Antibody variants against a Bacillus DUF2187 protein

The target is a DUF2187 domain-containing protein from Bacillus: MDFNTIANKINAGDYVTFLYRNDPSLQLTGYIVSVLEHTSIVDISEMDSFFQLGIDERQVVRHEKYKKVPSKSCEKVAQ

The starting antibody Fv, numbered sequentially along each chain: VH: QVQLQQSGPRLVRPSQTLSLTCAISGDSISKDPSEFSWIRQSPSRGLEWLGRTNNGFFQDNDYAVSVKSRITVNPDTSRNQFTLQLNSVTPEDTALYYCARVSHVKSGGSIEHEYYWGQGTLVTVSS VL: QSALTQPASVSGSPGQSITISCTGTSSDVERYLSFNWYQQHPDKAPKVLLYEASKRPSGVSSRFSGSKSGNTASLTISGLQAEDQADYHCSSVVDSFTIVFGGGTKLTVL

Backbone model:
């Protein structure tokens, strides 16, 4: 059963997840800054724990290489 | 030193839920950016990746297509462990189940990997 | 049918070099992002020998090396030793999010 029942359209501000090109075992999550013809620019600056690894805050990702994050996953866990 | 210690039942009846736990000792589940996976092994299918979770701020798990409708993998930070739940099992789910962790560590200008595996749990699904 | 094809068995003599292949069944090489290699002795969990086709985790001997060309990864074991007799598996990240394993290769040291 497919849990995605509505639009698969991607927009600026949407949260997406993808694998880091330089280390595909590392999963990154961020929000779309720009949607281009074949790629999107994703800002991952909210992933504080991963910046100790020296990964650029802006990532360019092909449309087939990311997926939209469900809304409840975009909320920060209460600390 | 870091160890992954598995626990859970060894016999599960068809249609029930298989639940396994992977407890981490010697390190926090939250130390270093990490992914946590379940992998099973059987003579007929060999090694089979089932799914993963992470210790990142956002929870977005990935699952193998073959089990996607029946599987959940969750971290449990308060107990320093992560879990597998596989619903509606059949005898085809009989296998040796492993948990695994990969941690990403910055070293000398590059990202290096540290790998850890549990000891394995043989689970039989049978009437 | 496995998404990654490995030979069922290989053999070699002490001191020789051997190579084990792992080939994706799709001709679309962009599907295969990261190949890993694993060594598994009987009754033990797999041990990662190589990640990202050629990188060794700390503690893995430099006798294990790897390369990738297109959709094929290769594991080379040089200076073969008796304790290298084991099963060898490969895996790849496919379609960005999932991991698949090859069928495994049994290495016999004669």
């Amino acid at each position: 059963m497919d849990f995605n029942t509505i639009a698969n359209k991607i927009n600026a501000g949407d949260y997406v997840t993808f694998l880091y090109r330089n280390d595909p075992s590392l999963q990154l999550t961020g929000y779309i800054v720009s949607v281009l013809e074949h790629t999107s620019i994703v800002d991952i600056s909210e992933m504080d724990s991963f910046f100790q690894l020296g990964i650029d805050e802006r990532q360019v990702v092909r449309h087939e290489k990311y997926k939209k994050v469900p809304s409840k996953s975009c909320e920060k866990v209460a600390q | 030193q870091v160890q992954l210690q598995q626990s859970g039942p060894r016999l599960v009846r068809p249609s029930q839920t298989l639940s396994l736990t992977c407890a981490i000792s010697g390190d926090s589940i939250s130390k270093d950016p990490s992914e946590f996976s379940w992998i099973r092994q059987s003579p007929s299918r060999g090694l089979e990746w089932l799914g993963r979770t992470n210790n990142g701020f956002f929870q977005d798990n990935d699952y193998a297509v073959s089990v996607k409708s029946r599987i959940t993998v969750n971290p449990d930070t308060s107990r320093n462990q992560f879990t597998l739940q596989l619903n509606s099992v059949t005898p085809e789910d009989t296998a040796l189940y492993y948990c695994a962790r990969v941690s990403h560590v910055k070293s000398g200008g590059s990202i290096e990997h540290e790998y850890y595996w549990g000891q394995g749990t043989l689970v039989t699904v049978s009437s | 049918q496995s998404a990654l094809t490995q030979p069922a068995s290989v053999s070699g003599s002490p001191g020789q070099s051997i190579t084990i292949s792992c080939t994706g069944t799709s001709s679309d090489v962009e599907r295969y992002l990261s190949f890993n290699w694993y060594q598994q002795h009987p009754d033990k969990a797999p041990k990662v020998l190589l990640y990202e086709a050629s990188k060794r985790p700390s503690g893995v001997s430099s006798r294990f090396s790897g390369s990738k060309s297109g959709n094929t990864a290769s594991l080379t074991i040089s200076g073969l030793q008796a304790e290298d007799q084991a099963d060898y598996h490969c895996s790849s990240v496919v379609d960005s999010f999932t991991i698949v394993f090859g069928g495994g290769t049994k290495l016999t040291v004669l």

All structures and outcomes here come from computed predictions, not from measurements.

The first variant carries light E30->Y in CDR-L1, where the glutamate only grazes target K65. It is predicted to bind worse than the start. The complex cannot be modelled reliably, but losing a negative charge beside a lysine is a plausible cost.

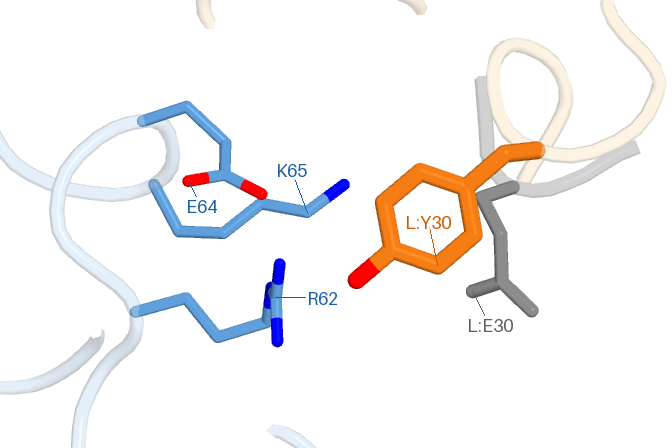
Light E30->Y overlaid on the earlier pose, with the old side chain gray, the new one orange and target R62, E64 and K65 blue. Dashes in these pictures mark polar contacts in a single prediction; the text follows the consensus of the predictions, so the two can differ.

Heavy F58->S replaces a CDR-H2 ring that rests against target Y15 and T29. Predicted affinity is lower. No dependable pose emerges; serine is probably too small and polar to cover the same surface.

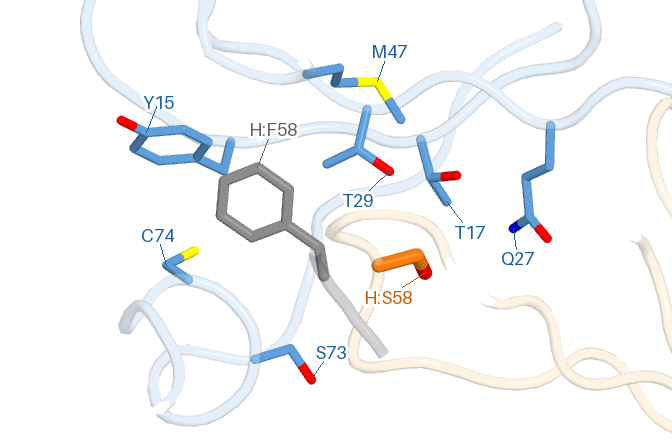
Heavy F58->S overlaid on the earlier pose, near target Y15 and T29.

In CDR-L3, light F97->V alters a residue lying against target T17, F18 and K67. The variant comes out behind in the prediction. Its placement is uncertain, but valine, though still hydrophobic, presumably cannot span those residues.

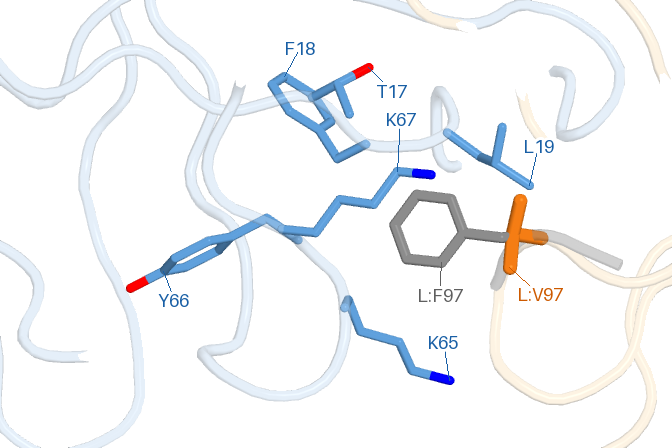
Light F97->V overlaid on the earlier pose, near target T17, F18 and K67.

Heavy Q59->E puts an acid in CDR-H2, where the glutamine's backbone hydrogen-bonds to target S73. The change is predicted to be harmful, and the resulting pose is unreliable. Glutamate could make the same backbone bond, so the added charge, next to heavy D60, is the likelier cause.

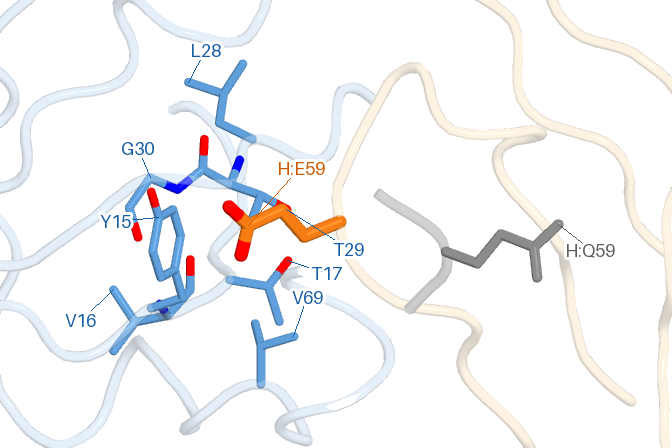
Heavy Q59->E overlaid on the earlier pose, with target Y15, T17 and T29.

Light F97->K trades the ring on target T17, F18 and K67 for a flexible, charged chain. This variant is expected to be a weaker binder than the start. It has no trustworthy pose, but lysine, like valine, lacks a flat packing face, and it may also repel target K67.

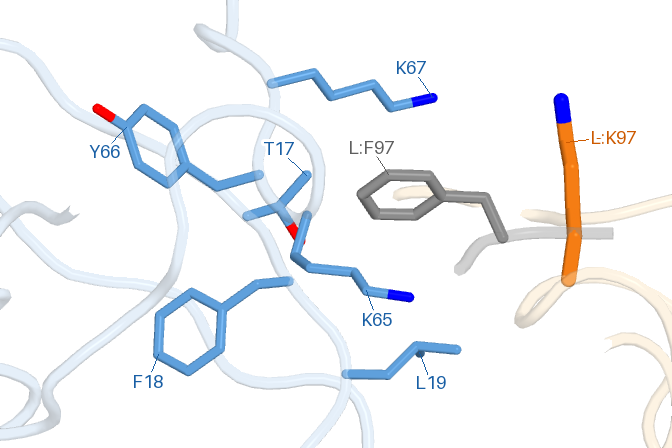
Light F97->K beside target T17, F18 and K67.

Heavy D60->V replaces a CDR-H2 aspartate that sits against target T17. Predicted affinity is higher, and this variant becomes the running best. Valine touches both target T17 and T29, although the backbone bond from heavy Q59 to target S73 disappears. A compact nonpolar group probably suits the threonine methyl groups better than a carboxylate, which is costly to strip of water.

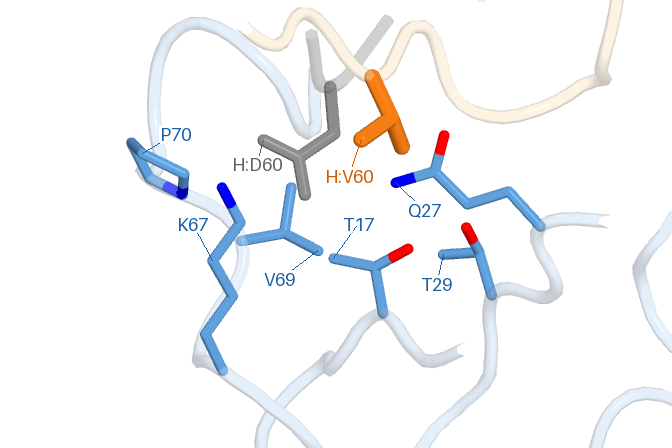
Heavy D60->V beside target T17, T29 and V69.

With heavy V60 in place, heavy Q59->I changes a residue that now only brushes target S73, C74, E75 and V77. Predicted affinity is about the same, and glutamine stays. Isoleucine skims target C74 alone, suggesting that neither uncharged side chain contributes much.

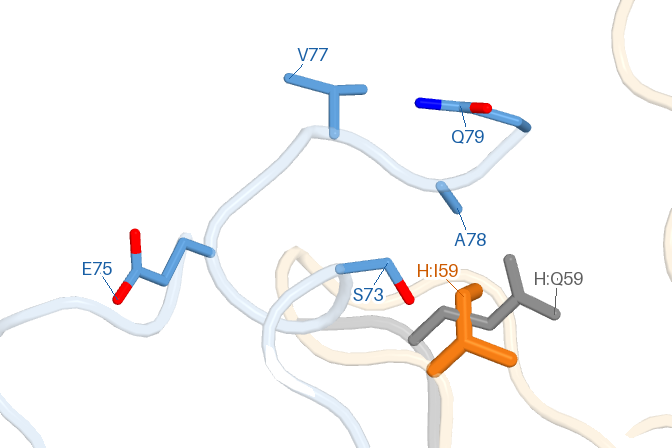
Heavy Q59->I near target S73, E75 and V77.

Heavy D32->S removes a CDR-H1 charge that is in marginal contact with target Q52. It comes out level in the prediction and is not kept. Serine makes an equally faint contact with target F51, and heavy F57 loses its packing against target K76 at no evident cost. Heavy position 32 appears peripheral.

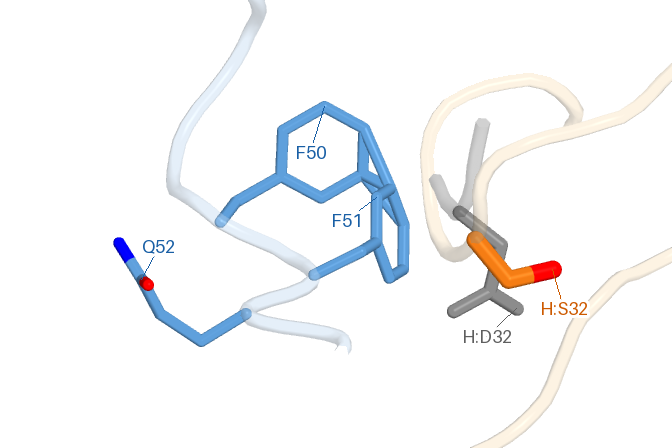
Heavy D32->S near target F50, F51 and Q52.

Light E30->D shortens the acid at the fringe of target K65. The change is predicted to be harmless but brings no gain, so glutamate remains. Aspartate keeps the same glancing contact. Together with the tyrosine result, this suggests that charge matters more than exact length here.

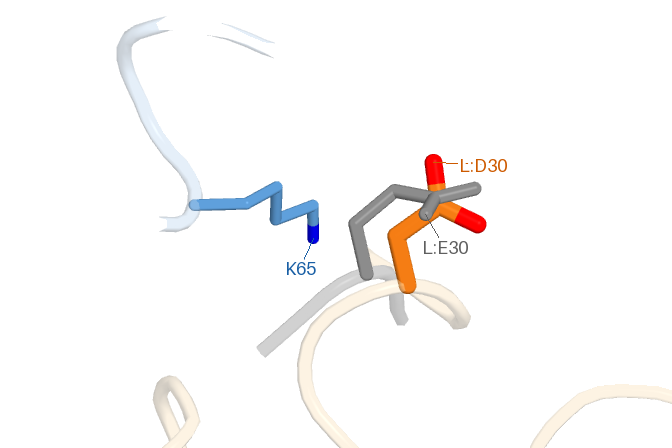
Light E30->D near target K65.

Heavy V60->Y puts a large ring where valine meets target T17 and T29. The variant is predicted to bind far worse than the running best. No reliable pose results; a space that suits valine may simply be too tight for tyrosine.

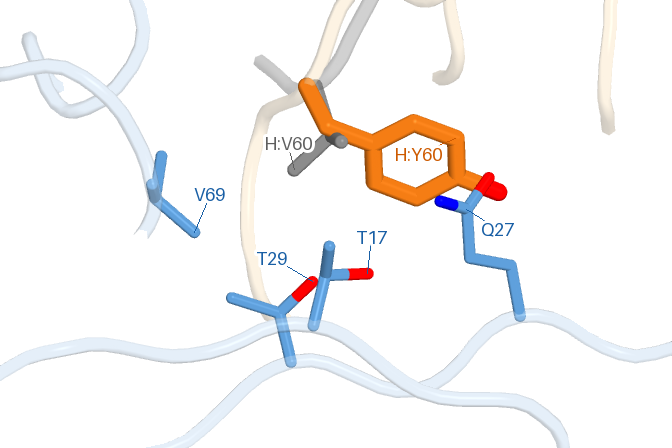
Heavy V60->Y overlaid on the earlier pose, near target T17, Q27 and T29.

In CDR-H3, heavy I111->R replaces a side chain nestled against target Y20, L53 and I55. Predicted affinity is much lower. The new contacts are uncertain, but a long, charged arginine is probably a poor match for this hydrophobic patch.

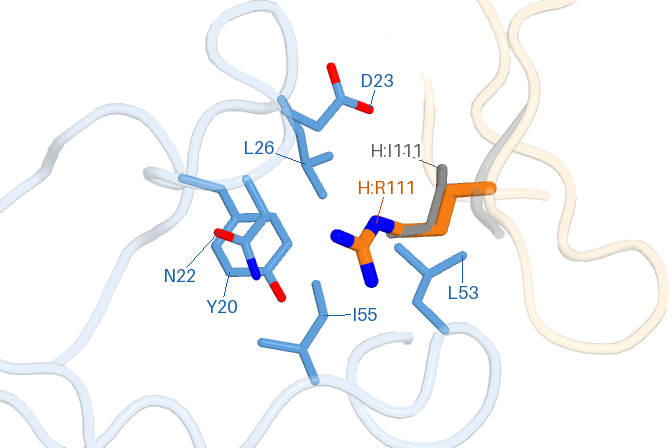
Heavy I111->R overlaid on the earlier pose, near target Y20, L53 and I55.

Light S96->L enlarges a CDR-L3 residue that scarcely reaches target L19 and K65. It comes out far behind in the prediction, without a credible pose. Serine's sparse contacts do not explain so large a loss, though leucine might crowd the interface or disturb neighbouring light F97.

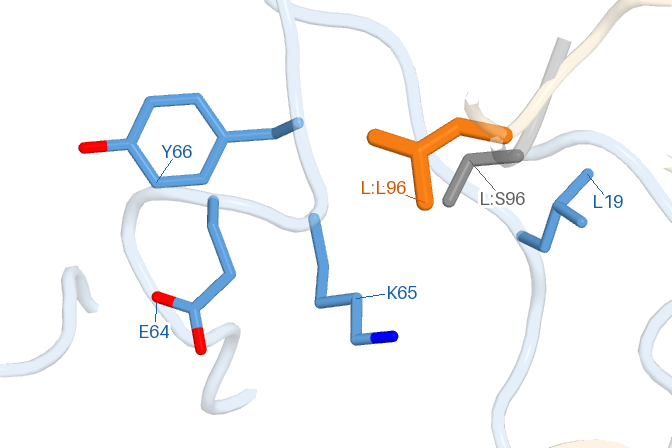
Light S96->L overlaid on the earlier pose, near target L19 and K65.

Heavy H104->F exchanges one ring for another in CDR-H3, where histidine lies against target S25, L26 and L53. The variant is expected to be a much stronger binder and becomes the running best. Phenylalanine keeps the same partners, so the gain may come from a less polar ring suiting the two leucines.

Nearby contacts also shift and may contribute. Light L33 gains packing against target P24 as light E52 loses it, light F97 reaches target L19, and heavy H113 gives up a hydrogen bond to target S25.

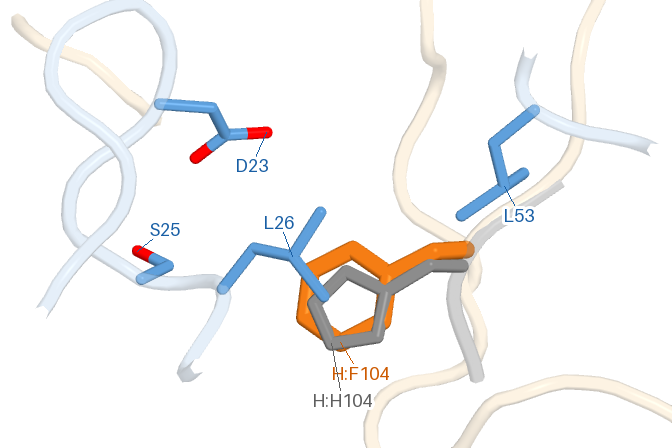
Heavy H104->F beside target S25, L26 and L53.

On the design carrying heavy D60->V + heavy H104->F, the next change is heavy F57->M, at a CDR-H2 ring leaning on target K76. Predicted binding is essentially unchanged, and the running best stands. Methionine keeps that contact, while heavy V60 adds one with target V69. The aromatic ring seems dispensable here.

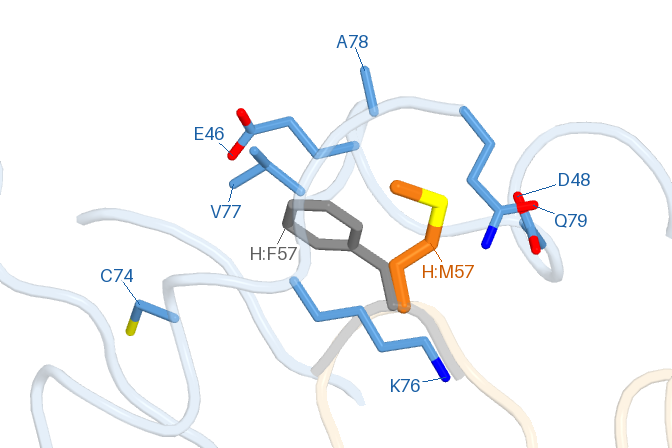
Heavy F57->M near target E46, D48 and K76.

Heavy F57->N replaces the same ring against target K76 with a small amide. The change is predicted to be helpful and is kept. Asparagine packs against target M47, D48 and K76 and hydrogen-bonds to the backbone of target E46 and D48, while its own backbone also bonds to target D48. Neither phenylalanine nor methionine offers comparable side-chain hydrogen bonds, which likely explains the difference.

Elsewhere, heavy K31 gains a backbone bond to target Q52, heavy P33 exchanges target F50 for Q52, and heavy V60 reaches target V69. Target L53 loses its packing with heavy F104 and its backbone bond to heavy K106.

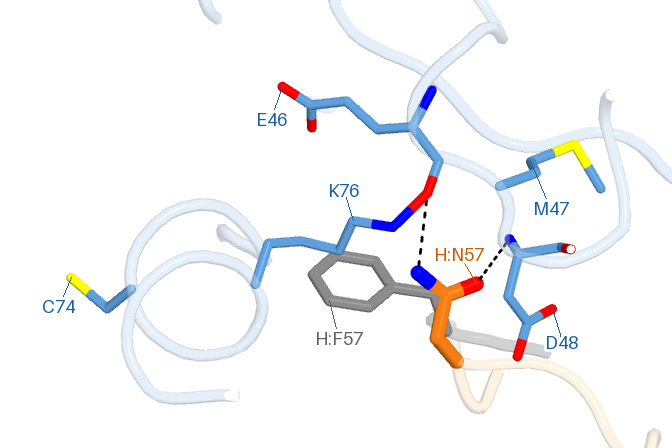
Heavy F57->N beside target E46, M47, D48 and K76.

The best design overall combines heavy D60->V + heavy H104->F + heavy F57->N. Its interface is modelled with confidence, and it is predicted to bind far better than the start.

Its sequence is: VH: QVQLQQSGPRLVRPSQTLSLTCAISGDSISKDPSEFSWIRQSPSRGLEWLGRTNNGNFQVNDYAVSVKSRITVNPDTSRNQFTLQLNSVTPEDTALYYCARVSFVKSGGSIEHEYYWGQGTLVTVSS VL: QSALTQPASVSGSPGQSITISCTGTSSDVERYLSFNWYQQHPDKAPKVLLYEASKRPSGVSSRFSGSKSGNTASLTISGLQAEDQADYHCSSVVDSFTIVFGGGTKLTVL

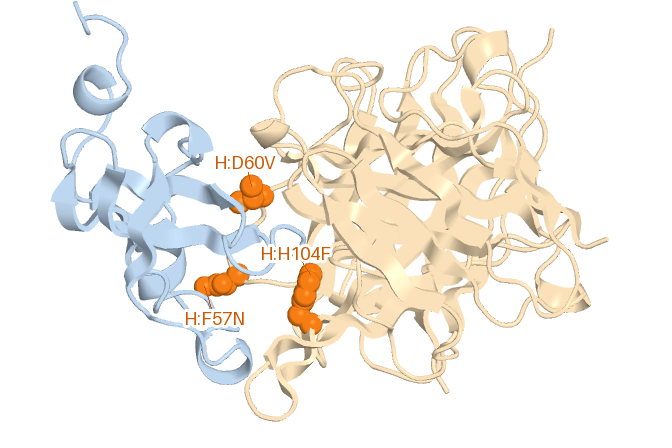
The final complex, with the target pale blue, the binder pale orange and side chains that differ from the start as orange spheres.

Against this target, the predictions favor nonpolar side chains sized to their sites. Phenylalanine suits heavy 58 against target Y15 and T29, heavy 104 against target S25 and L26, and light 97 against target T17, F18, L19 and K67. Branched aliphatic residues suit heavy 60, with valine on target T17, and heavy 111, with isoleucine on target L53.

Among polar residues, they favor asparagine at heavy 57, facing the backbone of the target's E46 to D48 loop, and an acid at light 30, which pairs with target R62 in the final model. Heavy D62 also bonds to target Q27 and K67, though no variant tests it.

The predictions argue against bulk at heavy 60 or light 96, arginine at heavy 111, an acid at heavy 59, tyrosine at light 30, and removing the rings at heavy 58 or light 97.